# Designing a minibinder against a cysteine-rich iron-sulfur protein loop

The most distinctive feature of this site is a cysteine in an exposed loop, with a positively charged arginine right beside it. The target is a putative 2Fe-2S iron-sulfur cluster binding protein from Enterobacterales, a family in which cysteines typically hold the metal cluster. The binder is a 63-residue minibinder.

Target sequence: MIPPNITQQPDANVDIDWQGQAFRGNNQQVLLEQLENQGIRIPYSCRAGICGSCRVQLLEGEVTPLKKSAMGDDGTILCCSCVPKTALKLAR

Starting binder sequence: SPPPFAGFTLIELLYGKQIVRAIERGMSLEEIKRRNEDPDAERIFERYAKAAGKEALWEAARR

The predicted pose of the binder on its target:
Amino acid sequence: MIPPNITQQPDANVDIDWQGQAFRGNNQQVLLEQLENQGIRIPYSCRAGICGSCRVQLLEGEVTPLKKSAMGDDGTILCCSCVPKTALKLAR
Amino acid sequence: SPPPFAGFTLIELLYGKQIVRAIERGMSLEEIKRRNEDPDAERIFERYAKAAGKEALWEAARR
């Protein structure tokens, strides 16, 4: 028996740290939506999440991109086009 | 009842939804393909639109 409740929602709960502001996220929604739900303003100009304005630094952790262009060569990602895979640390 | 998206990956669900949303807002399928440089965009759009009950949107967009 595992005393902590149901920590075995393993792919549903992903801890996310945005510039020191930590919150419980998930691996089911694009990062932009999860950041906005926390009141974090990320610049974007795309129609339905297809833009380059949502680029942020991925300092720690891994994401699953919706498309190849969501991954930068410089440690950045398009947060409108990535889903968390592991716990993440992010910055502008 | 079985889900309409049985057999879809999470990526297909999320990306397909984004593509449908972009087309509904007036972006052409060719523009989406060019911006994303993604060979899977059209396949995912077709599959998602048909499952989501938006086949008319797919047929209009592929002309």
């Amino acid at each position: 028996m595992i005393p902590p409740n149901i920590t075995q929602q393993p792919d549903a709960n992903v801890d996310i740290d945005w510039q020191g502001q930590a919150f419980r996220g998930n691996n089911q929604q694009v990062l932009l939506e999860q950041l906005e739900n926390q009141g974090i303003r990320i610049p974007y100009s795309c129609r339905a999440g297809i833009c380059g304005s949502c680029r942020v630094q991925l300092l720690e952790g891994e994401v699953t991109p919706l498309k190849k262009s969501a991954m930068g060569d410089d440690g950045t990602i398009l947060c409108c086009s990535c889903v968390p895979k592991t716990a993440l640390k992010l910055a502008r | 009842s079985p889900p309409p998206f049985a057999g879809f990956t999470l990526i297909e669900l999320l990306y397909g939804k984004q593509i449908v949303r972009a087309i509904e807002r007036g972006m052409s399928l060719e523009e989406i393909k060019r911006r994303n440089e993604d060979p899977d965009a059209e396949r995912i759009f077709e599959r998602y639109a048909k499952a989501a009950g938006k086949e008319a949107l797919w047929e209009a967009a592929r002309r």

That cysteine is C46 and its neighbor is R47. Around them, the target's site offers small residues (A48, G49), greasy ones (I50, L66) and two lysines in a row (K67, K68). In the starting model, the binder's helix 1 laid L10 against the target's Q28, I11 and L14 against L66, and Y15 against K67. Its Q18 touched A48 and hydrogen-bonded to the backbone of C80. From helix 2, I32 met I50, and N36 both touched and hydrogen-bonded K67.

Nothing here was measured in a laboratory: the structures and the effects on binding are all model predictions. Each candidate below was compared with the working design, meaning the best design up to that point.

## I11->Q + A22->G + I32->L

This candidate combined two swaps on the binder's helix 1 with one on helix 2. Its predicted affinity was essentially unchanged, and the working design stayed as it was. I11 had rested on the target's L66; Q11 still did, and added a hydrogen bond to that residue's backbone. G22 made no steady contact, where A22 had only brushed A48 and I50. L32 lost I32's contact with I50, while the binder's M27 picked up A48. A plausible reading is that these small gains and losses cancelled out.

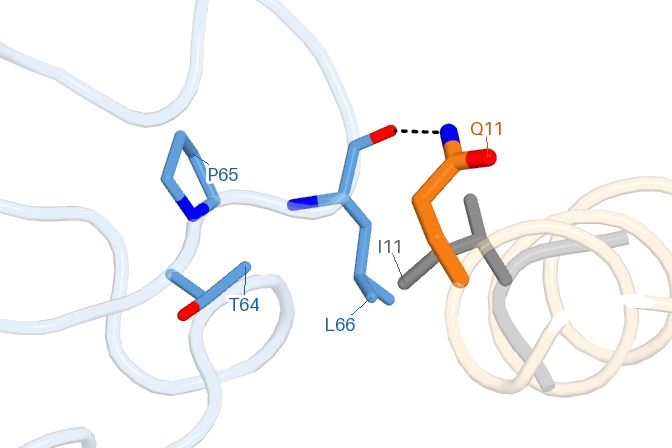
Close-up of I11->Q near the target's T64, P65 and L66, with the old side chain gray, the new one orange and the target's residues blue. Here and below, any dashes link polar atoms that lie close in one sampled model; some don't hold up in repeat predictions, and the text doesn't count them.

## L14->Y

Position 14 faces the target from the middle of helix 1. Here the predicted effect was strongly negative, and the swap was dropped. L14 had sat against the target's L66, one greasy side chain on another. The model could not place Y14 with any confidence. Tyrosine is bulkier and carries a polar hydroxyl, so it probably suits this greasy spot poorly.

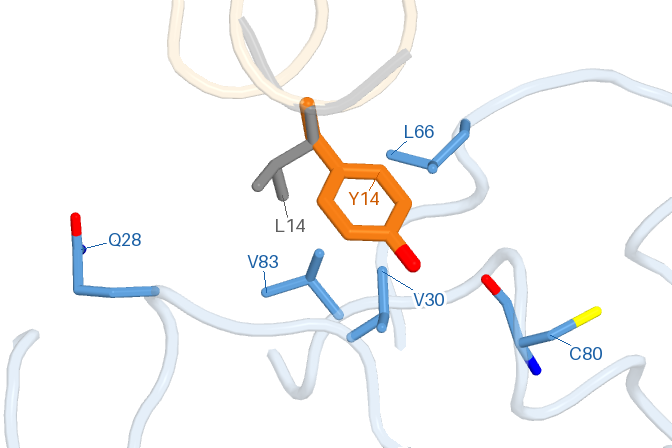
Close-up of L14->Y, laid onto the earlier design's pose, near the target's Q28, V30, L66, C80 and V83.

## L14->I

The same position then received isoleucine, as greasy as leucine and the same size. This candidate underperformed the working design in silico, though by less than the tyrosine had, and L14 was kept. Once again the contact with the target's L66 was not confidently reproduced. Since greasiness and size hardly changed, the inference is that the shape of the side chain matters here too.

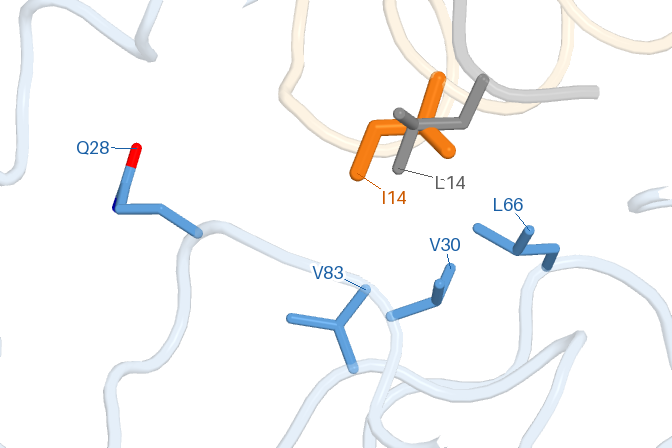
Close-up of L14->I near the target's Q28, V30, L66 and V83.

## R21->L

R21 sits further along helix 1, with no steady contact to the target. Swapping it for leucine outperformed the working design in silico, so L21 was carried forward. L21 made no steady contact either, but the binder's Q18 gained a hydrogen bond to the target's K67. One likely contribution is charge: the swap removed a positive side chain from a binder facing R47 and K67, which are positive themselves.

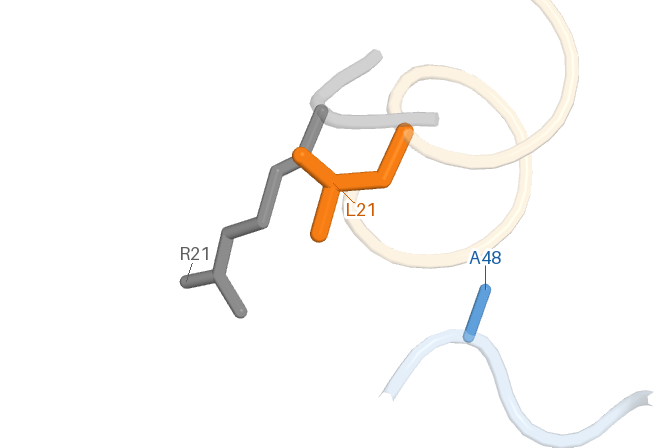
Close-up of R21->L near the target's A48.

## Q18->K

By now Q18, on helix 1, touched the target's A48 and hydrogen-bonded to K67 and S81. With lysine in its place, predicted affinity decreased sharply, and Q18 was retained. The model gave K18 no trustworthy position, so none of those contacts could be counted on. A positive side chain next to the target's K67 would be expected to meet repulsion.

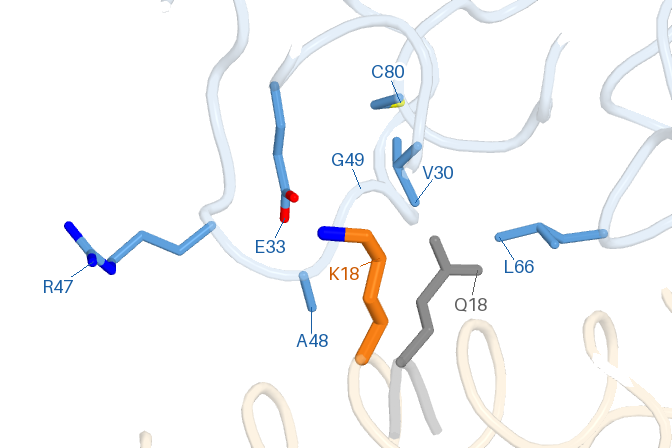
Close-up of Q18->K near the target's V30, E33, R47, A48, G49, L66 and C80.

## Q18->R

Arginine at the same position is also positive, and longer than glutamine. The candidate fell far short of the working design in silico and was set aside. Here too, the placement of the new side chain was uncertain, and Q18's links to A48, K67 and S81 were not preserved. Repulsion from K67 again offers a reasonable explanation, with the added bulk a possible second burden.

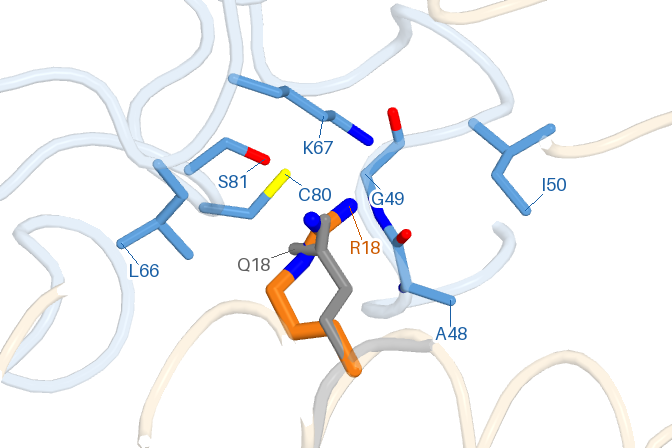
Close-up of Q18->R, laid onto the earlier design's pose, near the target's A48, G49, I50, L66, K67, C80 and S81.

## A22->T

A22 lies one helical turn beyond Q18 and only grazed the target's A48 and I50. For threonine at this position, the predicted effect was strongly negative, and alanine stayed. No reliable pose emerged for T22. Threonine is larger and more polar than alanine, so it may crowd a place where the two surfaces run close together.

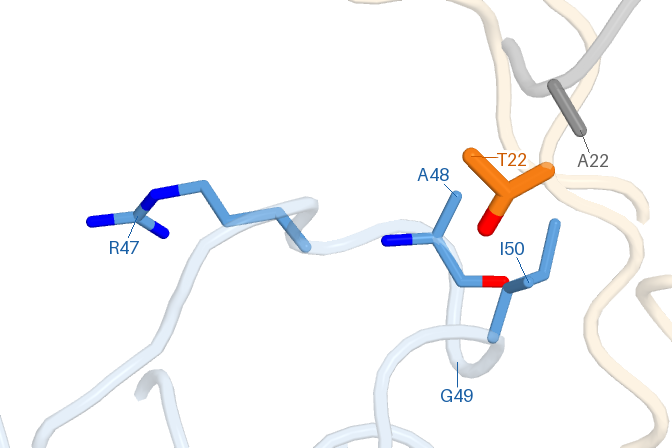
Close-up of A22->T, laid onto the earlier design's pose, near the target's R47, A48, G49 and I50.

## L10->M + I11->M + R35->Y

Two neighbors on helix 1 became methionine while R35, on helix 2, became tyrosine. The candidate underperformed the working design by a wide margin in silico, and all three swaps were discarded. Yet M10 still touched the target's Q28, and M11 kept T64 and L66 while adding V83. Y35 stayed against I50, trading R35's hydrogen bond to that residue's backbone for one from its own backbone to S69. These contacts do not explain so large a drop, and the three swaps cannot be told apart.

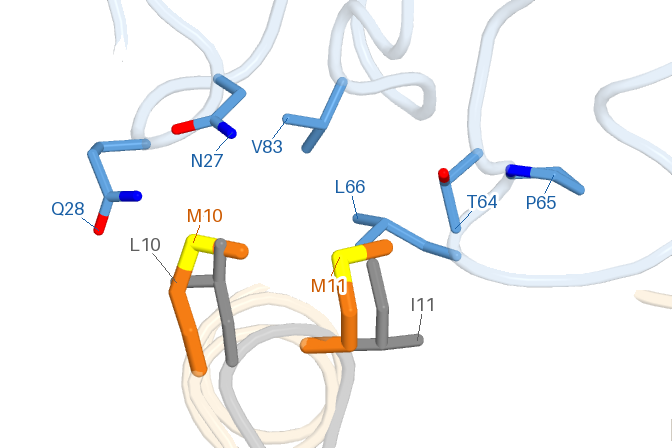
Close-up of L10->M and I11->M near the target's N27, Q28, T64, P65, L66 and V83.

## Y15->F + A22->M + R25->S

All three of these swaps fell on helix 1. Predicted affinity decreased, and the working design was left alone. F15 kept the target's K67 but lost Y15's contact with L66. M22 rested more firmly on A48 and I50 than alanine had. S25 made no steady contact, whereas R25 had hydrogen-bonded to the backbone of C46. The loss of that polar link may have outweighed the greasy gain, but the shares cannot be separated.

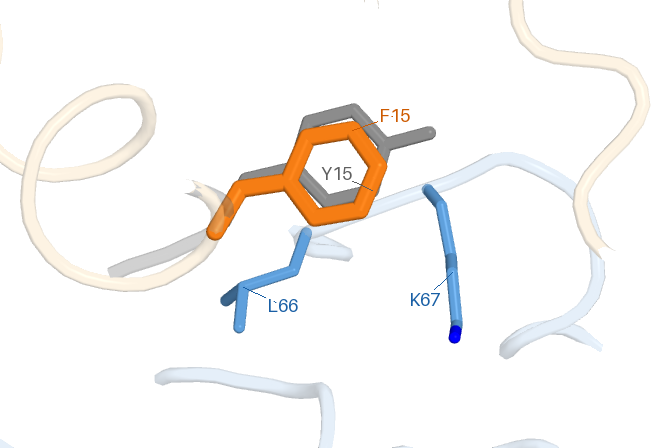
Close-up of Y15->F near the target's L66 and K67.

## Q18->F

Phenylalanine replaced the polar Q18 with a greasy ring. The predicted effect was negative and large, so glutamine remained. The model found no dependable position for F18. Its side chain cannot form hydrogen bonds like those Q18 made to the target's K67 and S81, which probably accounts for part of the loss.

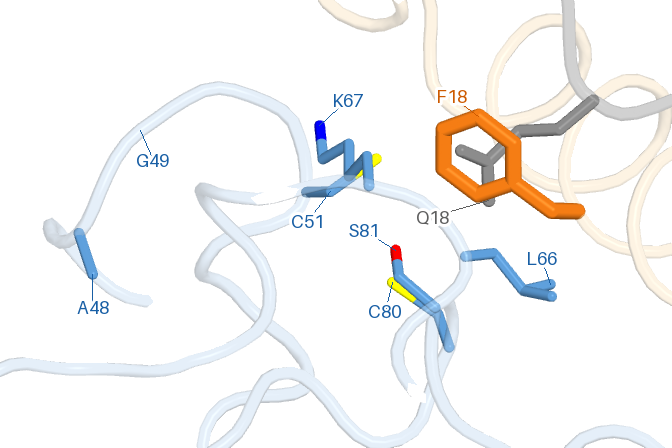
Close-up of Q18->F near the target's A48, G49, C51, L66, K67, C80 and S81.

## N36->T

N36, on helix 2, touched and hydrogen-bonded the target's K67. Its swap to threonine underperformed the working design in silico and was not kept. T36 leaned on I50 instead of K67, and Q18's hydrogen bonds to K67 and S81 vanished as well. The likeliest reading is that the interface lost much of its polar hold around K67.

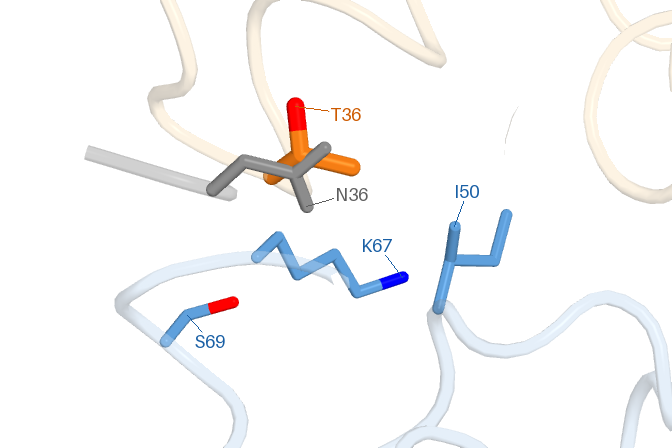
Close-up of N36->T near the target's I50, K67 and S69.

## L14->F + R35->E + E37->Y

This candidate changed L14 on helix 1, R35 on helix 2 and E37 in the loop that follows. Predicted affinity dropped steeply, and nothing was carried forward. None of the three new side chains was placed with confidence. Before the change, L14 had covered the target's L66, R35 had bonded to the backbone of I50, and E37 had grazed K68. Phenylalanine's bulk against L66 is one suspect, but the swaps came together and the blame cannot be assigned.

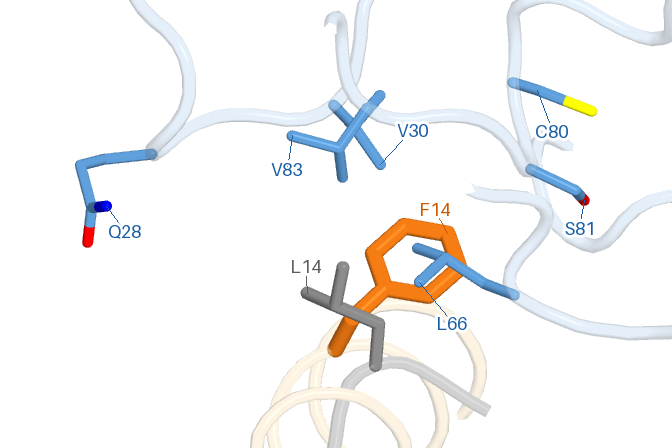
Close-up of L14->F near the target's Q28, V30, L66, C80, S81 and V83.

## M27->Y + L29->I + R35->E

M27 sits in the loop between the helices; L29 and R35 are on helix 2. Together these swaps outperformed the working design in silico, and all three were adopted. Y27 stayed against the target's I50, as M27 had. I29, like L29, made no steady contact. E35 kept its contact with I50 but exchanged the arginine's side-chain hydrogen bond for one from its own backbone to S69, and the binder's E37 now reached S69 too. Replacing a positive charge with a negative one near K67 and K68 may have helped, though no single swap can claim the gain.

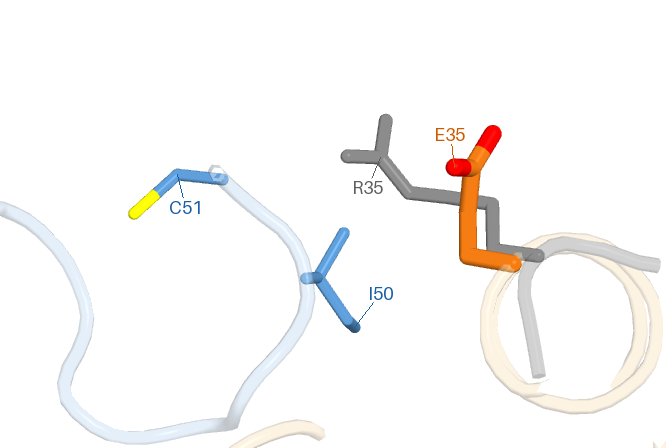
Close-up of R35->E near the target's I50 and C51.

## L14->D + Y15->F + Y27->L

Two adjacent helix 1 residues changed along with the newly adopted Y27. In silico, this candidate trailed the working design badly and was rejected. Contacts with the target's L66, K67 and I50 all became unreliable. A negatively charged D14 facing greasy L66 is an obvious mismatch, but the other two swaps may have contributed.

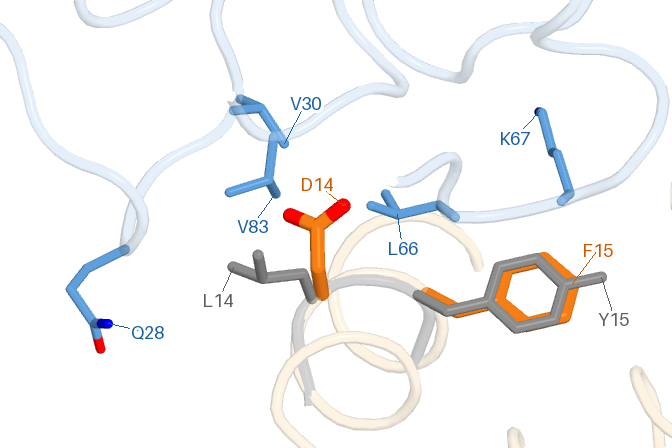
Close-up of L14->D and Y15->F, laid onto the earlier design's pose, near the target's Q28, V30, L66, K67 and V83.

## Y27->Q

This swap tested the loop position alone, trading an aromatic ring for a smaller polar side chain. The predicted effect was strongly negative, and Y27 was kept. Q27 still touched the target's I50, but Q18 lost its hydrogen bonds to K67 and S81, and L21 lost a contact with R47. Greasy I50 probably gains more from a tyrosine ring than from a glutamine.

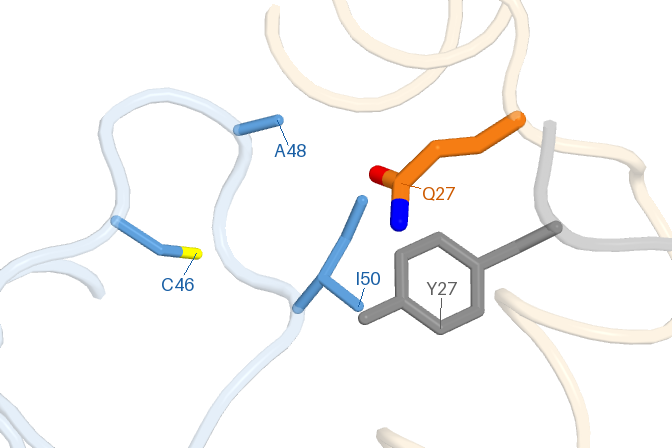
Close-up of Y27->Q near the target's C46, A48 and I50.

## P3->E

P3 lies in the binder's N-terminal loop, away from the target. With glutamate there, predicted affinity increased, and E3 joined the working design. Neither residue made a steady contact. The only gain was elsewhere, where the binder's E37 now met the target's K68. That contact does not fully explain the improvement; a further negative charge on a binder facing several positive residues may help from a distance.

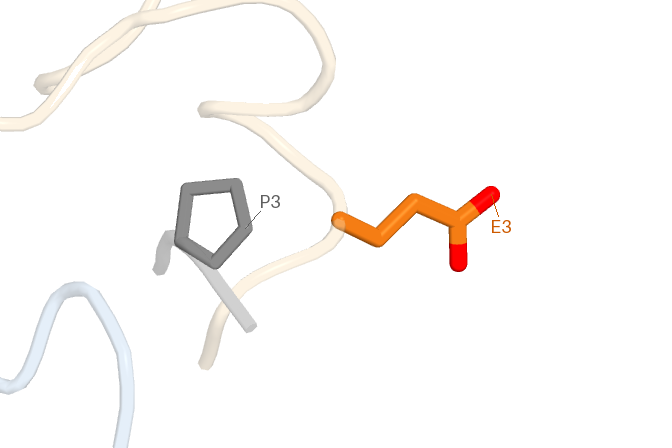
Close-up of P3->E, with the old binder laid onto the new pose and no target residue close enough to be drawn.

## Q18->W

Q18 now touched the target's A48 and hydrogen-bonded to K67, S81 and the backbone of C80. Tryptophan, the largest side chain, replaced it. The candidate was far weaker than the working design by prediction, and Q18 stayed. No credible placement was found for W18. Its size is the likely problem, since Q18 sat among close neighbors.

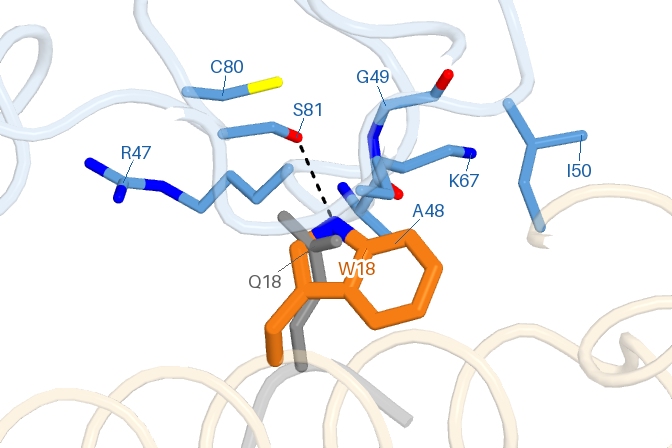
Close-up of Q18->W near the target's R47, A48, G49, I50, K67, C80 and S81.

## N36->P

Proline went into helix 2 in place of N36. Predicted affinity fell heavily, and the asparagine was restored. The whole binder shifted: P36 touched nothing steadily, Q18 lost its hydrogen bonds to the target's K67 and S81, and L21 came away from R47. New contacts from Y27 to C46 and from I32's backbone to K67 did not make up for this. Proline tends to disrupt helices, which would fit the shift.

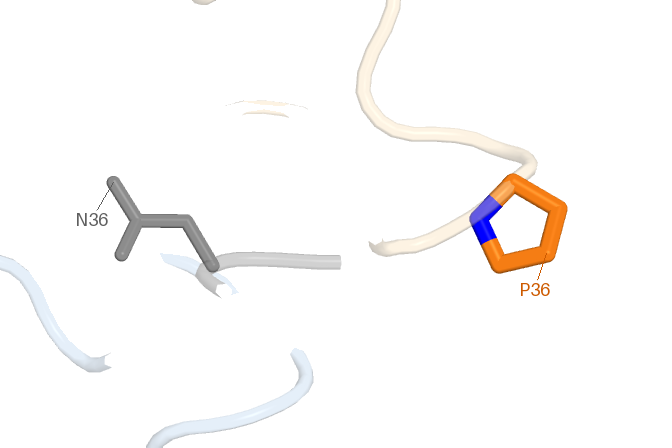
Close-up of N36->P, with the old binder laid onto the new pose and no target residue close enough to be drawn.

## Q18->Y + A22->Y + E35->L

Two tyrosines entered helix 1 while E35, on helix 2, became leucine. This candidate underperformed severely in silico, and the working design stood. None of the new side chains settled into a confident position, so Q18's hydrogen bonds and E35's backbone link to the target's S69 were no longer supported. Two bulky rings near A48 probably crowded the interface, though the effect of E35->L cannot be separated out.

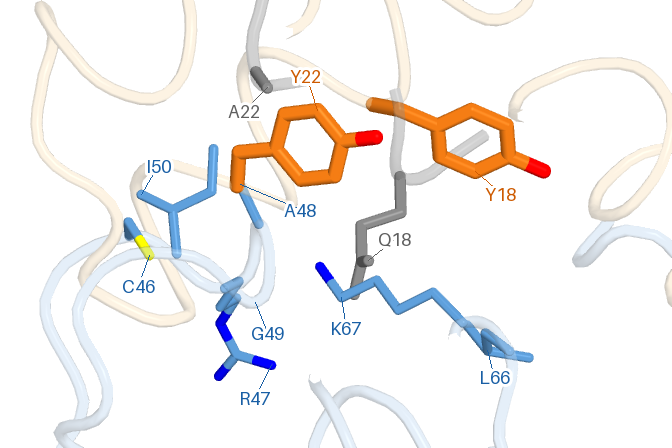
Close-up of Q18->Y and A22->Y, laid onto the earlier design's pose, near the target's C46, R47, A48, G49, I50, L66 and K67.

## The best design

The best design carried P3->E, R21->L, M27->Y, L29->I and R35->E. Its predicted affinity was far higher than the starting design's, and its interface was modelled with confidence.

Final binder sequence: SPEPFAGFTLIELLYGKQIVLAIERGYSIEEIKRENEDPDAERIFERYAKAAGKEALWEAARR

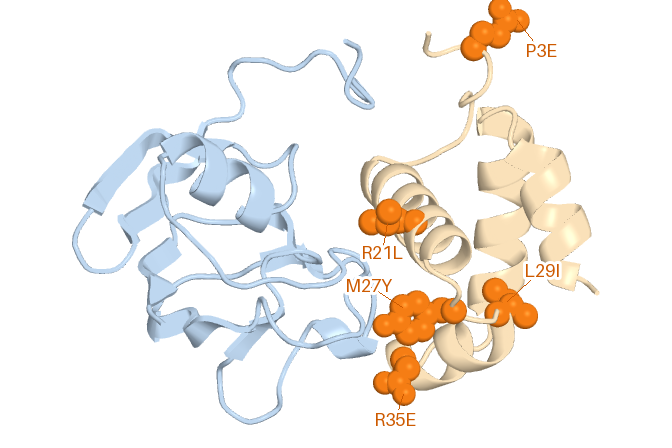
The whole final complex, with the target pale blue, the binder pale orange and the side chains that differ from the start shown as orange spheres.

## What this target wants from a binder

The predictions favor a polar center with greasy contacts around it. At the center is Q18, neutral and able to reach the target's A48, K67, S81 and the backbone of C80. Lysine, arginine, phenylalanine and tryptophan each cost a great deal there on their own, and tyrosine appeared only in a losing combination. N36 supports the same region through K67; threonine was worse and proline much worse.

Against L66, position 14 favors leucine itself. Isoleucine and tyrosine both lost when tried alone, and phenylalanine and aspartate lost in company. Position 11 is less clear: glutamine was tolerated in one mixed candidate, while methionine was part of a poor one. Position 22 appears to favor a small residue, since threonine alone did badly and glycine was tolerated alongside other swaps. Near I50, tyrosine at position 27 is favored over glutamine.

Charge is the broader theme. With R47, K67 and K68 on the target, the predictions favor leucine over arginine at position 21 and glutamate at position 3, where the reason remains uncertain. Glutamate at position 35 fits the pattern, but it appeared in both a winning and a losing combination. Positive charge is not always unwelcome, however: R25 reaches the backbone of C46, and the one candidate that removed it did worse, with two other swaps alongside. What the predictions most clearly advise against is placing a charged or bulky side chain at position 18, or replacing the leucine that covers L66.